The target is the sporulation protein YqfC from Eubacteriales.

Target sequence: MLERKSPFVCSVNGAKEISIENYGSLGDFSDKKIVLNCYKCKMVIEGEGLLIEYFTDVDMKITGHIHSIHF

Starting minibinder sequence: PRAAGERLSREEWREANAILLQPLMKAAKESMSLDDAEIERIGREVLADVLPEQAEEIIEEAARSARVFLRQLRRQQQ

The predicted pose of the binder on its target:
Amino acid sequence: MLERKSPFVCSVNGAKEISIENYGSLGDFSDKKIVLNCYKCKMVIEGEGLLIEYFTDVDMKITGHIHSIHF
Amino acid sequence: PRAAGERLSREEWREANAILLQPLMKAAKESMSLDDAEIERIGREVLADVLPEQAEEIIEEAARSARVFLRQLRRQQQ
Repeated sequence: MLERKSPFVCSVNGAKEISIENYGSLGDFSDKKIVLNCYKCKMVIEGEGLLIEYFTDVDMKITGHIHSIHF
Repeated sequence: PRAAGERLSREEWREANAILLQPLMKAAKESMSLDDAEIERIGREVLADVLPEQAEEIIEEAARSARVFLRQLRRQQQ
């Protein structure tokens, strides 16, 4: 049983990059919208040219033109 | 495109990995599976102009992430 009770941490570098630590799972994804399911919330990233550069079971990095981040 | 023998830079390597990851994750989500033959087929198509040794490394890394994604999908089924 995998439990991630700690809150996620995200860092935004301008409107071009977001790094997420301690995310739960990846939901829907496209070049315009990426959804992450986190502990007790859902993070929705909207933009253009969104690209998941890498991720592991604990972190993820997304680049592109980020328009909004919604919780 | 690039001639045989030309290596990708660190930045190009990361971009190639990210580009390959997208179709791997889509395949995993659509079938709830991701076997080695499918990974290789997609990887060879996406990285057709990459040196074979580098392509193998990129495929291995992208596959590792895609398997994490598949595990997450399956876990949500419980």

Every structure and outcome described here is a computed prediction, and none is a laboratory measurement.

The first variant makes two substitutions in helix 3 of the binder, S65V and Q72R. In the starting design, S65 rests against target F55 and hydrogen-bonds to its backbone. Q72 lies against target Y23 and S25, with hydrogen bonds to Y23 and the backbone of L26. Predicted affinity is lower, and the variant cannot be placed reliably on the target. Valine lacks the serine hydroxyl, and arginine cannot accept a hydrogen bond as the glutamine amide can, so either change could be responsible. The starting design remains the baseline, the best design so far, on which the next variant is built.

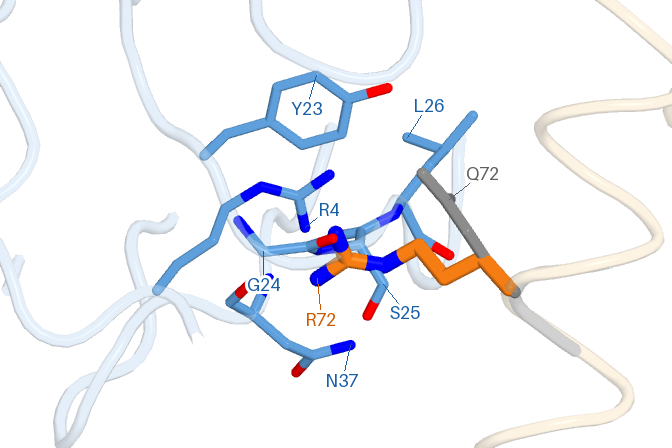
Q72R, with the variant laid onto the earlier pose, shows the old side chain in gray, the new one in orange and target residues including Y23, S25 and L26 in blue. Each close-up shows one of several predicted models, with close polar atoms joined by dashes; the description keeps to bonds found in a majority of the models.

F69I replaces a helix 3 phenylalanine that nestles against target L26, F29 and F55. The modelled interaction gets weaker, and the binding mode becomes uncertain. Isoleucine is also hydrophobic, but its shorter, branched side chain probably cannot cover this patch as a flat ring does. F69 stays.

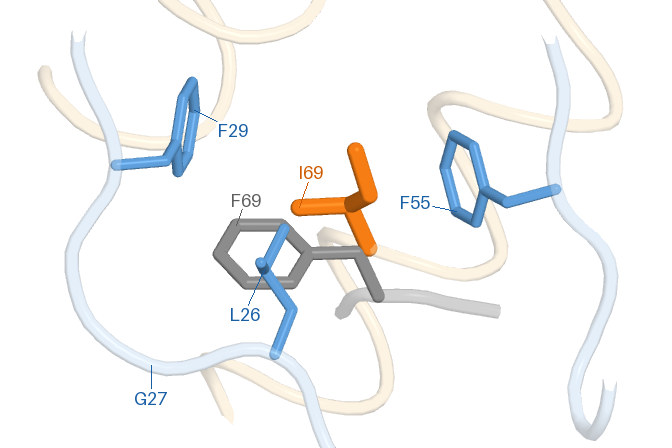
F69I is shown beside target L26, G27, F29 and F55.

S65Y puts a tyrosine in place of the serine that hydrogen-bonds to the backbone of target F55. The substitution is predicted to be deleterious and is dropped. No dependable complex emerges. Although both residues carry a hydroxyl, tyrosine holds it at the far end of a rigid ring, which may be hard to fit so close to the target strand.

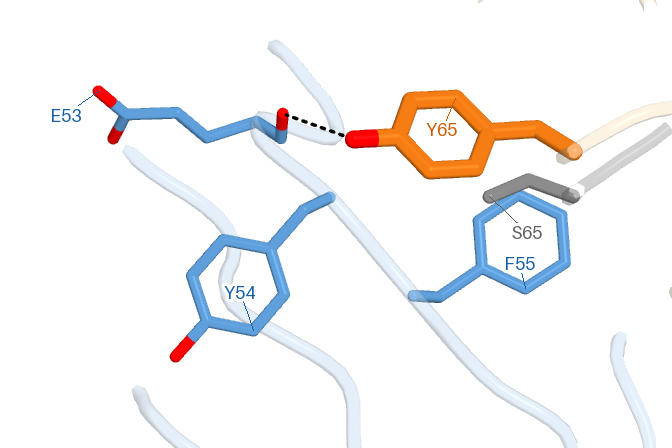
S65Y appears alongside target E53, Y54 and F55.

In helix 1, R10D reverses the charge of a binder residue that has no lasting contact with the target. The change is predicted to be neutral, and the baseline keeps R10. The aspartate makes no steady contact either, which probably explains why its charge matters little. Elsewhere, binder V68 picks up a contact with target T56, without evident benefit.

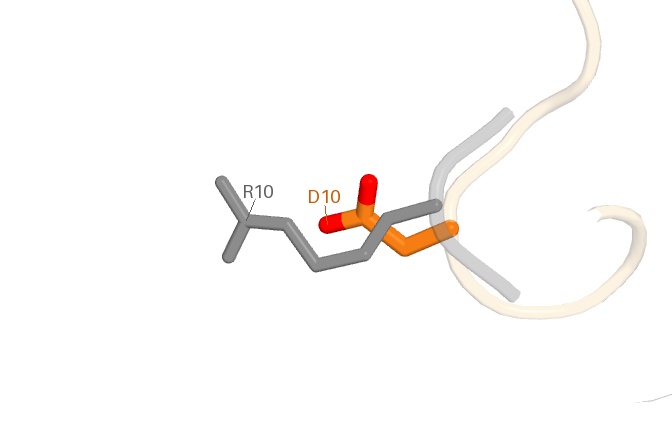
R10D is shown with no target residue near enough to be drawn.

The next variant combines A18K with R75K. A18, in helix 1, sits against target L51 and E53, while R75, in helix 3, lies near the like charge of target R4. Predicted affinity is lower, with no well-defined placement, and neither substitution is kept. A long lysine may not fit where a methyl group meets the target, and R75K leaves the positive charge in place, but the two effects cannot be separated.

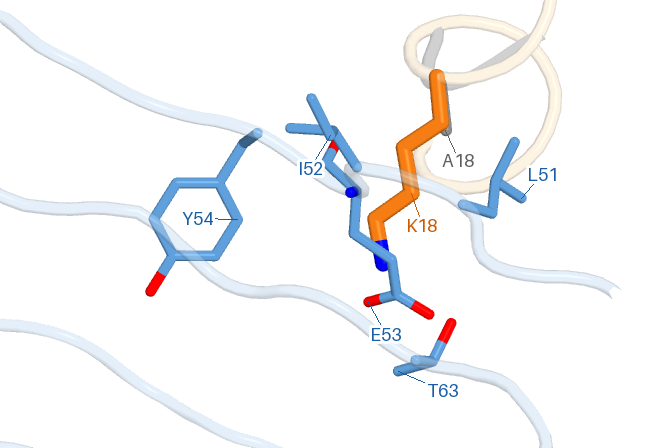
A18K is laid onto the earlier pose near target L51, I52, E53 and Y54.

M25W enlarges a helix 1 residue that touches target L26, F29 and F55, the same patch that binder F69 meets. The modelled interaction gets much weaker, so the baseline stands. The new contacts cannot be assigned with confidence, but a bulky, rigid indole plausibly crowds a space that accommodates flexible methionine.

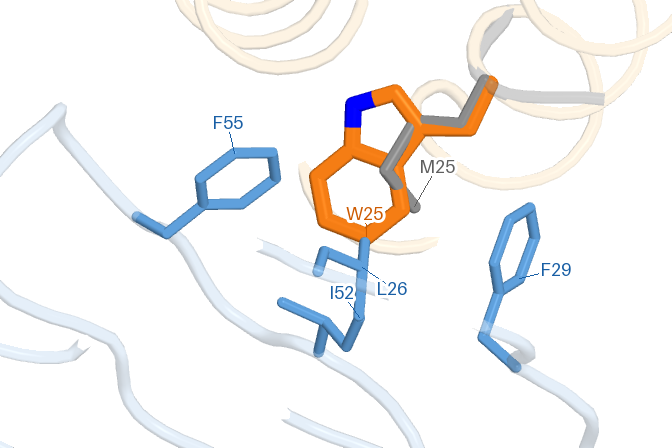
M25W is overlaid on the earlier pose among target L26, F29, I52 and F55.

M25L exchanges the same methionine, with its contacts to target L26, F29 and F55, for a branched side chain of similar volume. Predicted affinity is higher, and this variant becomes the baseline. L25 still meets target F29 and F55 but no longer reaches L26, so the contacts alone do not explain the gain. Leucine may simply settle better among the side chains that surround it in this design.

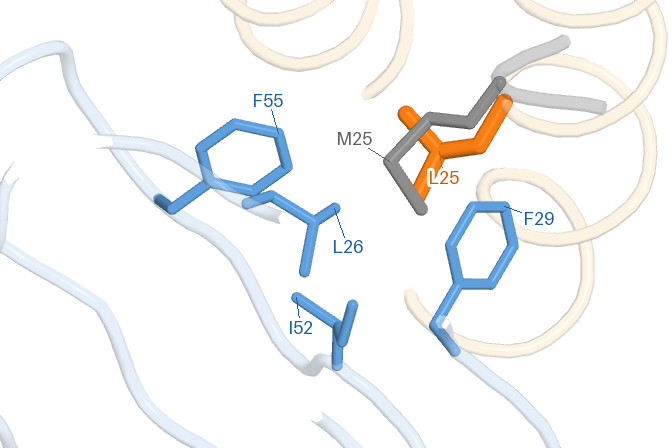
M25L is shown with target L26, F29, I52 and F55.

Q72A removes the helix 3 amide that lies against target S25 and hydrogen-bonds to Y23 and the L26 backbone. It is predicted to be strongly deleterious, and Q72 is retained. The binder no longer has a clear position on the target. Because the substitution is made alone, it points directly to the glutamine, whose reach and hydrogen bonds probably anchor this end of the helix.

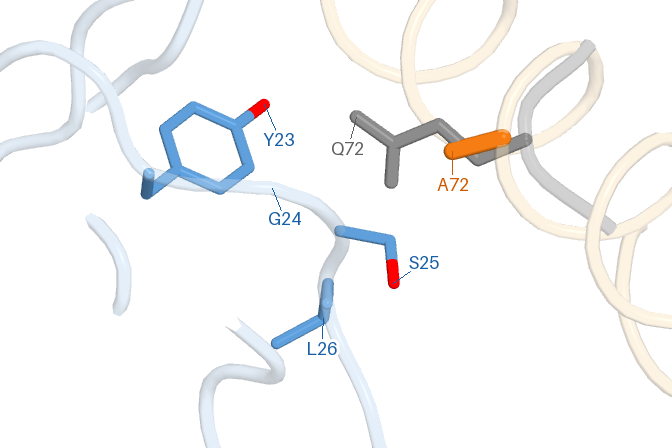
Q72A is laid onto the earlier pose beside target Y23, G24, S25 and L26.

L21A shortens a helix 1 leucine that presses against target I52 and F55. Predicted affinity is far lower, and no reliable arrangement of the complex is found. Alanine suits a helix well, so the likelier cause is a gap left over these hydrophobic target residues. The baseline keeps L21.

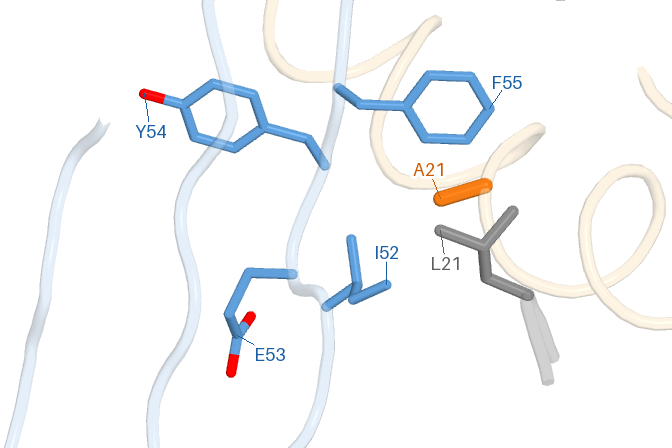
L21A is shown facing target I52, E53, Y54 and F55.

Q72D and Q76E together turn two amides of helix 3 into acids. Q72 hydrogen-bonds to target Y23 and the L26 backbone, and Q76 to target S25. The modelled interaction becomes much weaker and its geometry uncertain, so both substitutions are discarded. Aspartate is shorter than glutamine, and a carboxylate cannot donate a hydrogen bond. Given the result for Q72A, losing Q72 could be explanation enough, although Q76E may contribute.

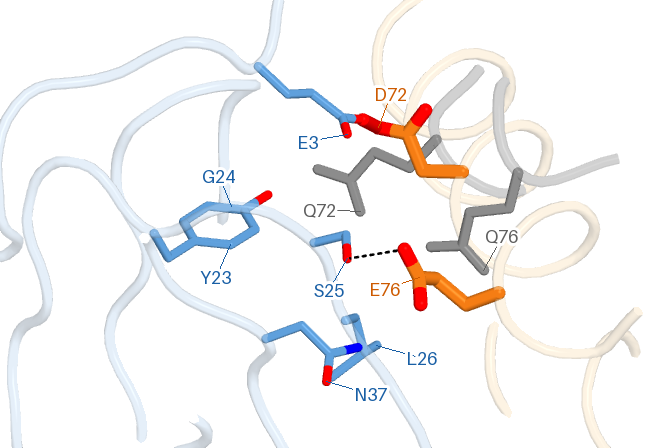
Q72D and Q76E appear with target residues including E3, Y23, S25 and L26.

Another variant carries L25M, E53S, S65Q and Q72R. In the baseline, L25 touches target F29 and F55, S65 bonds to the F55 backbone, and Q72 bonds to target Y23 and the L26 backbone. The binder's own E53, in helix 3, has no persistent target contact. The combination is predicted to be deleterious and is not carried forward. It yields no trustworthy contacts to inspect. Q72R is a reasonable suspect, since that position is sensitive, but a joint result gives no verdict on any single substitution.

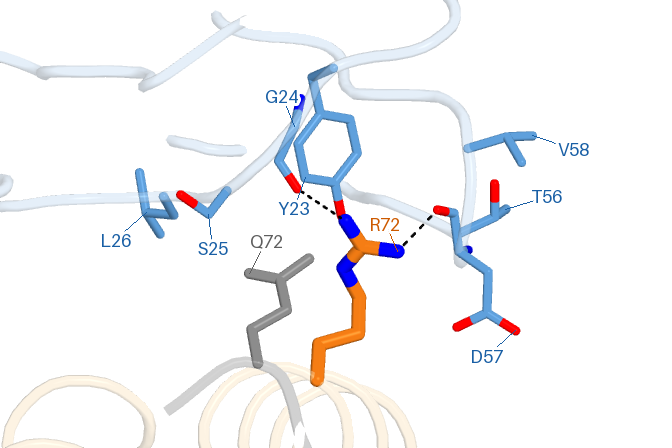
Q72R is shown near target Y23, S25, L26, T56 and D57.

Q22M and S65Q alter helices 1 and 3 together. Q22 leans on target L51, while S65 contacts target F55 and its backbone. Predicted affinity is higher, and both substitutions enter the baseline. M22 now lies against target F29, S30 and I52. Q65 preserves the contact and backbone hydrogen bond with F55 and also reaches target Y54. Methionine plausibly extends the hydrophobic face, and flexible glutamine may fit along the strand where tyrosine apparently does not, though neither is tested alone.

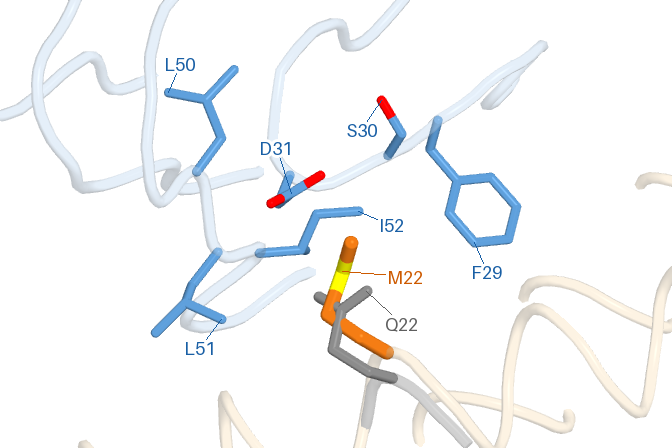
Q22M is shown with target residues including F29, S30, L51 and I52.

The next variant brings together N17K, K29R, L51P and F69Y. In helix 1, N17 only grazes target E53 and K29 forms a salt bridge with target D28. Binder L51 sits in a loop without steady target contact, and F69 covers target L26, F29 and F55. The modelled interaction gets stronger, and all four are carried forward. K17 hydrogen-bonds to the backbone of target E53, R29 gives up the salt bridge to lie against F29, Y69 keeps the contacts of the phenylalanine, and P51 stays out of the interface. The new bond or the added cover over F29 may help, but the credit cannot be apportioned.

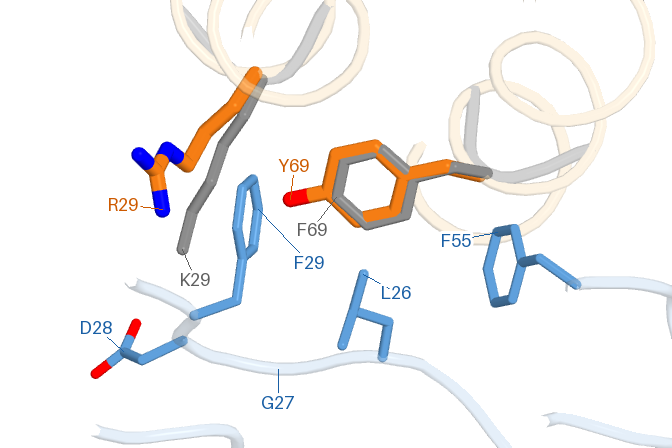
F69Y and K29R appear beside target L26, G27, D28, F29 and F55.

L25M restores the original residue at binder position 25, where leucine now touches only target F29. The substitution is predicted to be beneficial and joins the baseline. M25 reaches both F29 and F55. Elsewhere, binder Q72 gains a hydrogen bond to target D57, while L21 loses its packing against target I52, and V68 against T56 and D57. The opposite exchange is favored in the starting design, so the preference appears to depend on context. With new neighbors at positions 22, 29 and 69, the longer, more pliable methionine may fit better.

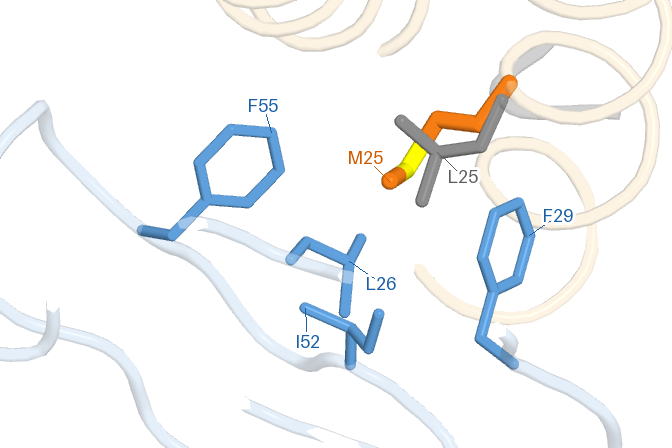
L25M is shown among target L26, F29, I52 and F55.

R29K, V46A, Y69F and Q72R are then made together. R29 rests on target F29, V46 in helix 2 has no regular target contact, Y69 meets target L26, F29 and F55, and Q72 hydrogen-bonds to target Y23 and D57. Predicted affinity is lower, and the baseline is unchanged. K29 regains the salt bridge with target D28 and bonds to the G27 backbone, F69 keeps the ring's contacts, and binder L21 and M22 add hydrophobic packing. However, R72 only brushes target Y23, F55, T56 and D57, and binder R75 loses its salt bridge with D57. These polar losses may outweigh the gains, which again casts suspicion on Q72R without isolating it.

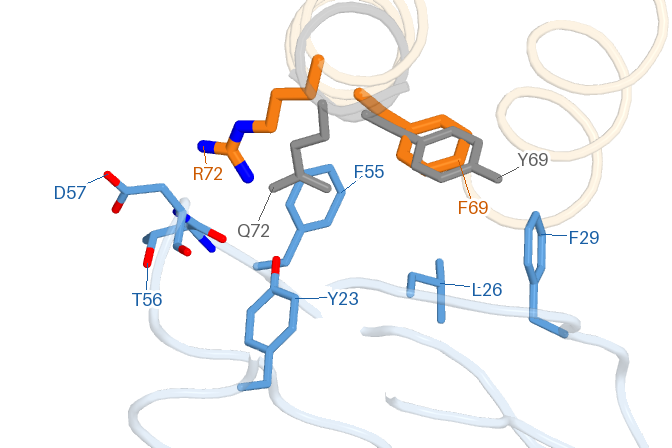
Q72R and Y69F are shown with target Y23, L26, F29, F55, T56 and D57.

L21Y introduces an aromatic ring in helix 1, where leucine now makes only light contact with target I52 and F55. The modelled interaction gets much weaker, and L21 stays. Y21 lies against I52, while binder M25 gains contact with target L26 and R29 bonds to the backbone of target G27. These added contacts do not account for the loss. Since alanine also fares poorly here, the site probably needs a nonpolar side chain of about leucine's size.

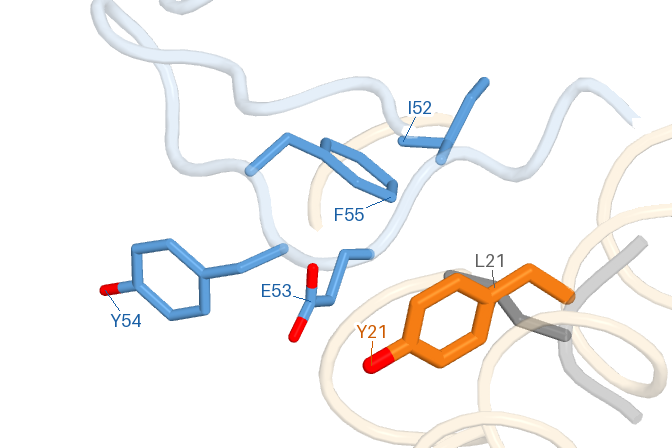
L21Y appears next to target I52, E53, Y54 and F55.

The best design overall is the baseline reached with the single substitution L25M, and its predicted affinity is far higher than that of the starting design. It carries N17K, Q22M, K29R, L51P, S65Q and F69Y, with methionine back at position 25.

Final sequence: PRAAGERLSREEWREAKAILLMPLMKAARESMSLDDAEIERIGREVLADVPPEQAEEIIEEAARQARVYLRQLRRQQQ

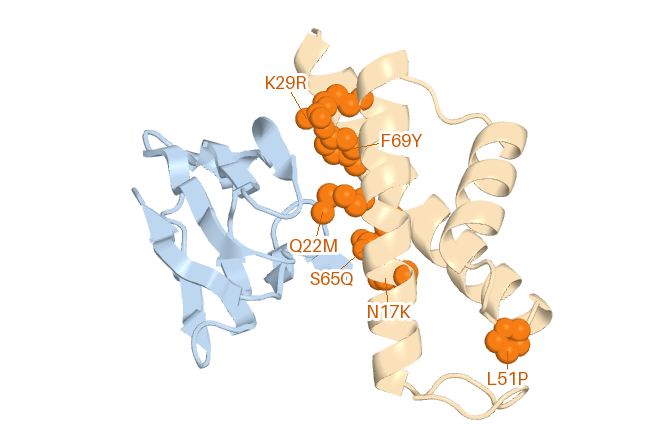
The whole final complex shows the target in pale blue and the binder in pale orange, with side chains that differ from the start as orange spheres.

The predictions favor a binder that covers target F29 and F55 with closely fitted side chains from helices 1 and 3. On the binder, this means leucine at 21, methionine or leucine at 25 according to its neighbors, and an aromatic ring at 69. Binder M22, K26 and R29 also gather around target F29, V68 meets F55, and A18 and I19 rest against target L51.

Around this hydrophobic center, the favored design has polar side chains that reach specific partners. Binder K17 and Q65 hydrogen-bond to the target backbone at E53 and F55, Q72 bonds to target Y23 and D57, and R75 pairs with D57. Of these, glutamine at 72 has the most direct support.

The predictions argue against alanine or tyrosine at binder position 21, tryptophan at 25, tyrosine at 65, isoleucine at 69 and alanine at 72. Charged residues at 18 and 72 also deserve caution, although they appear only alongside other substitutions. Extra bulk or extra contacts do not by themselves raise predicted affinity, which seems to depend more on side chains of the right size and on keeping the hydrogen bonds at the edge of the patch.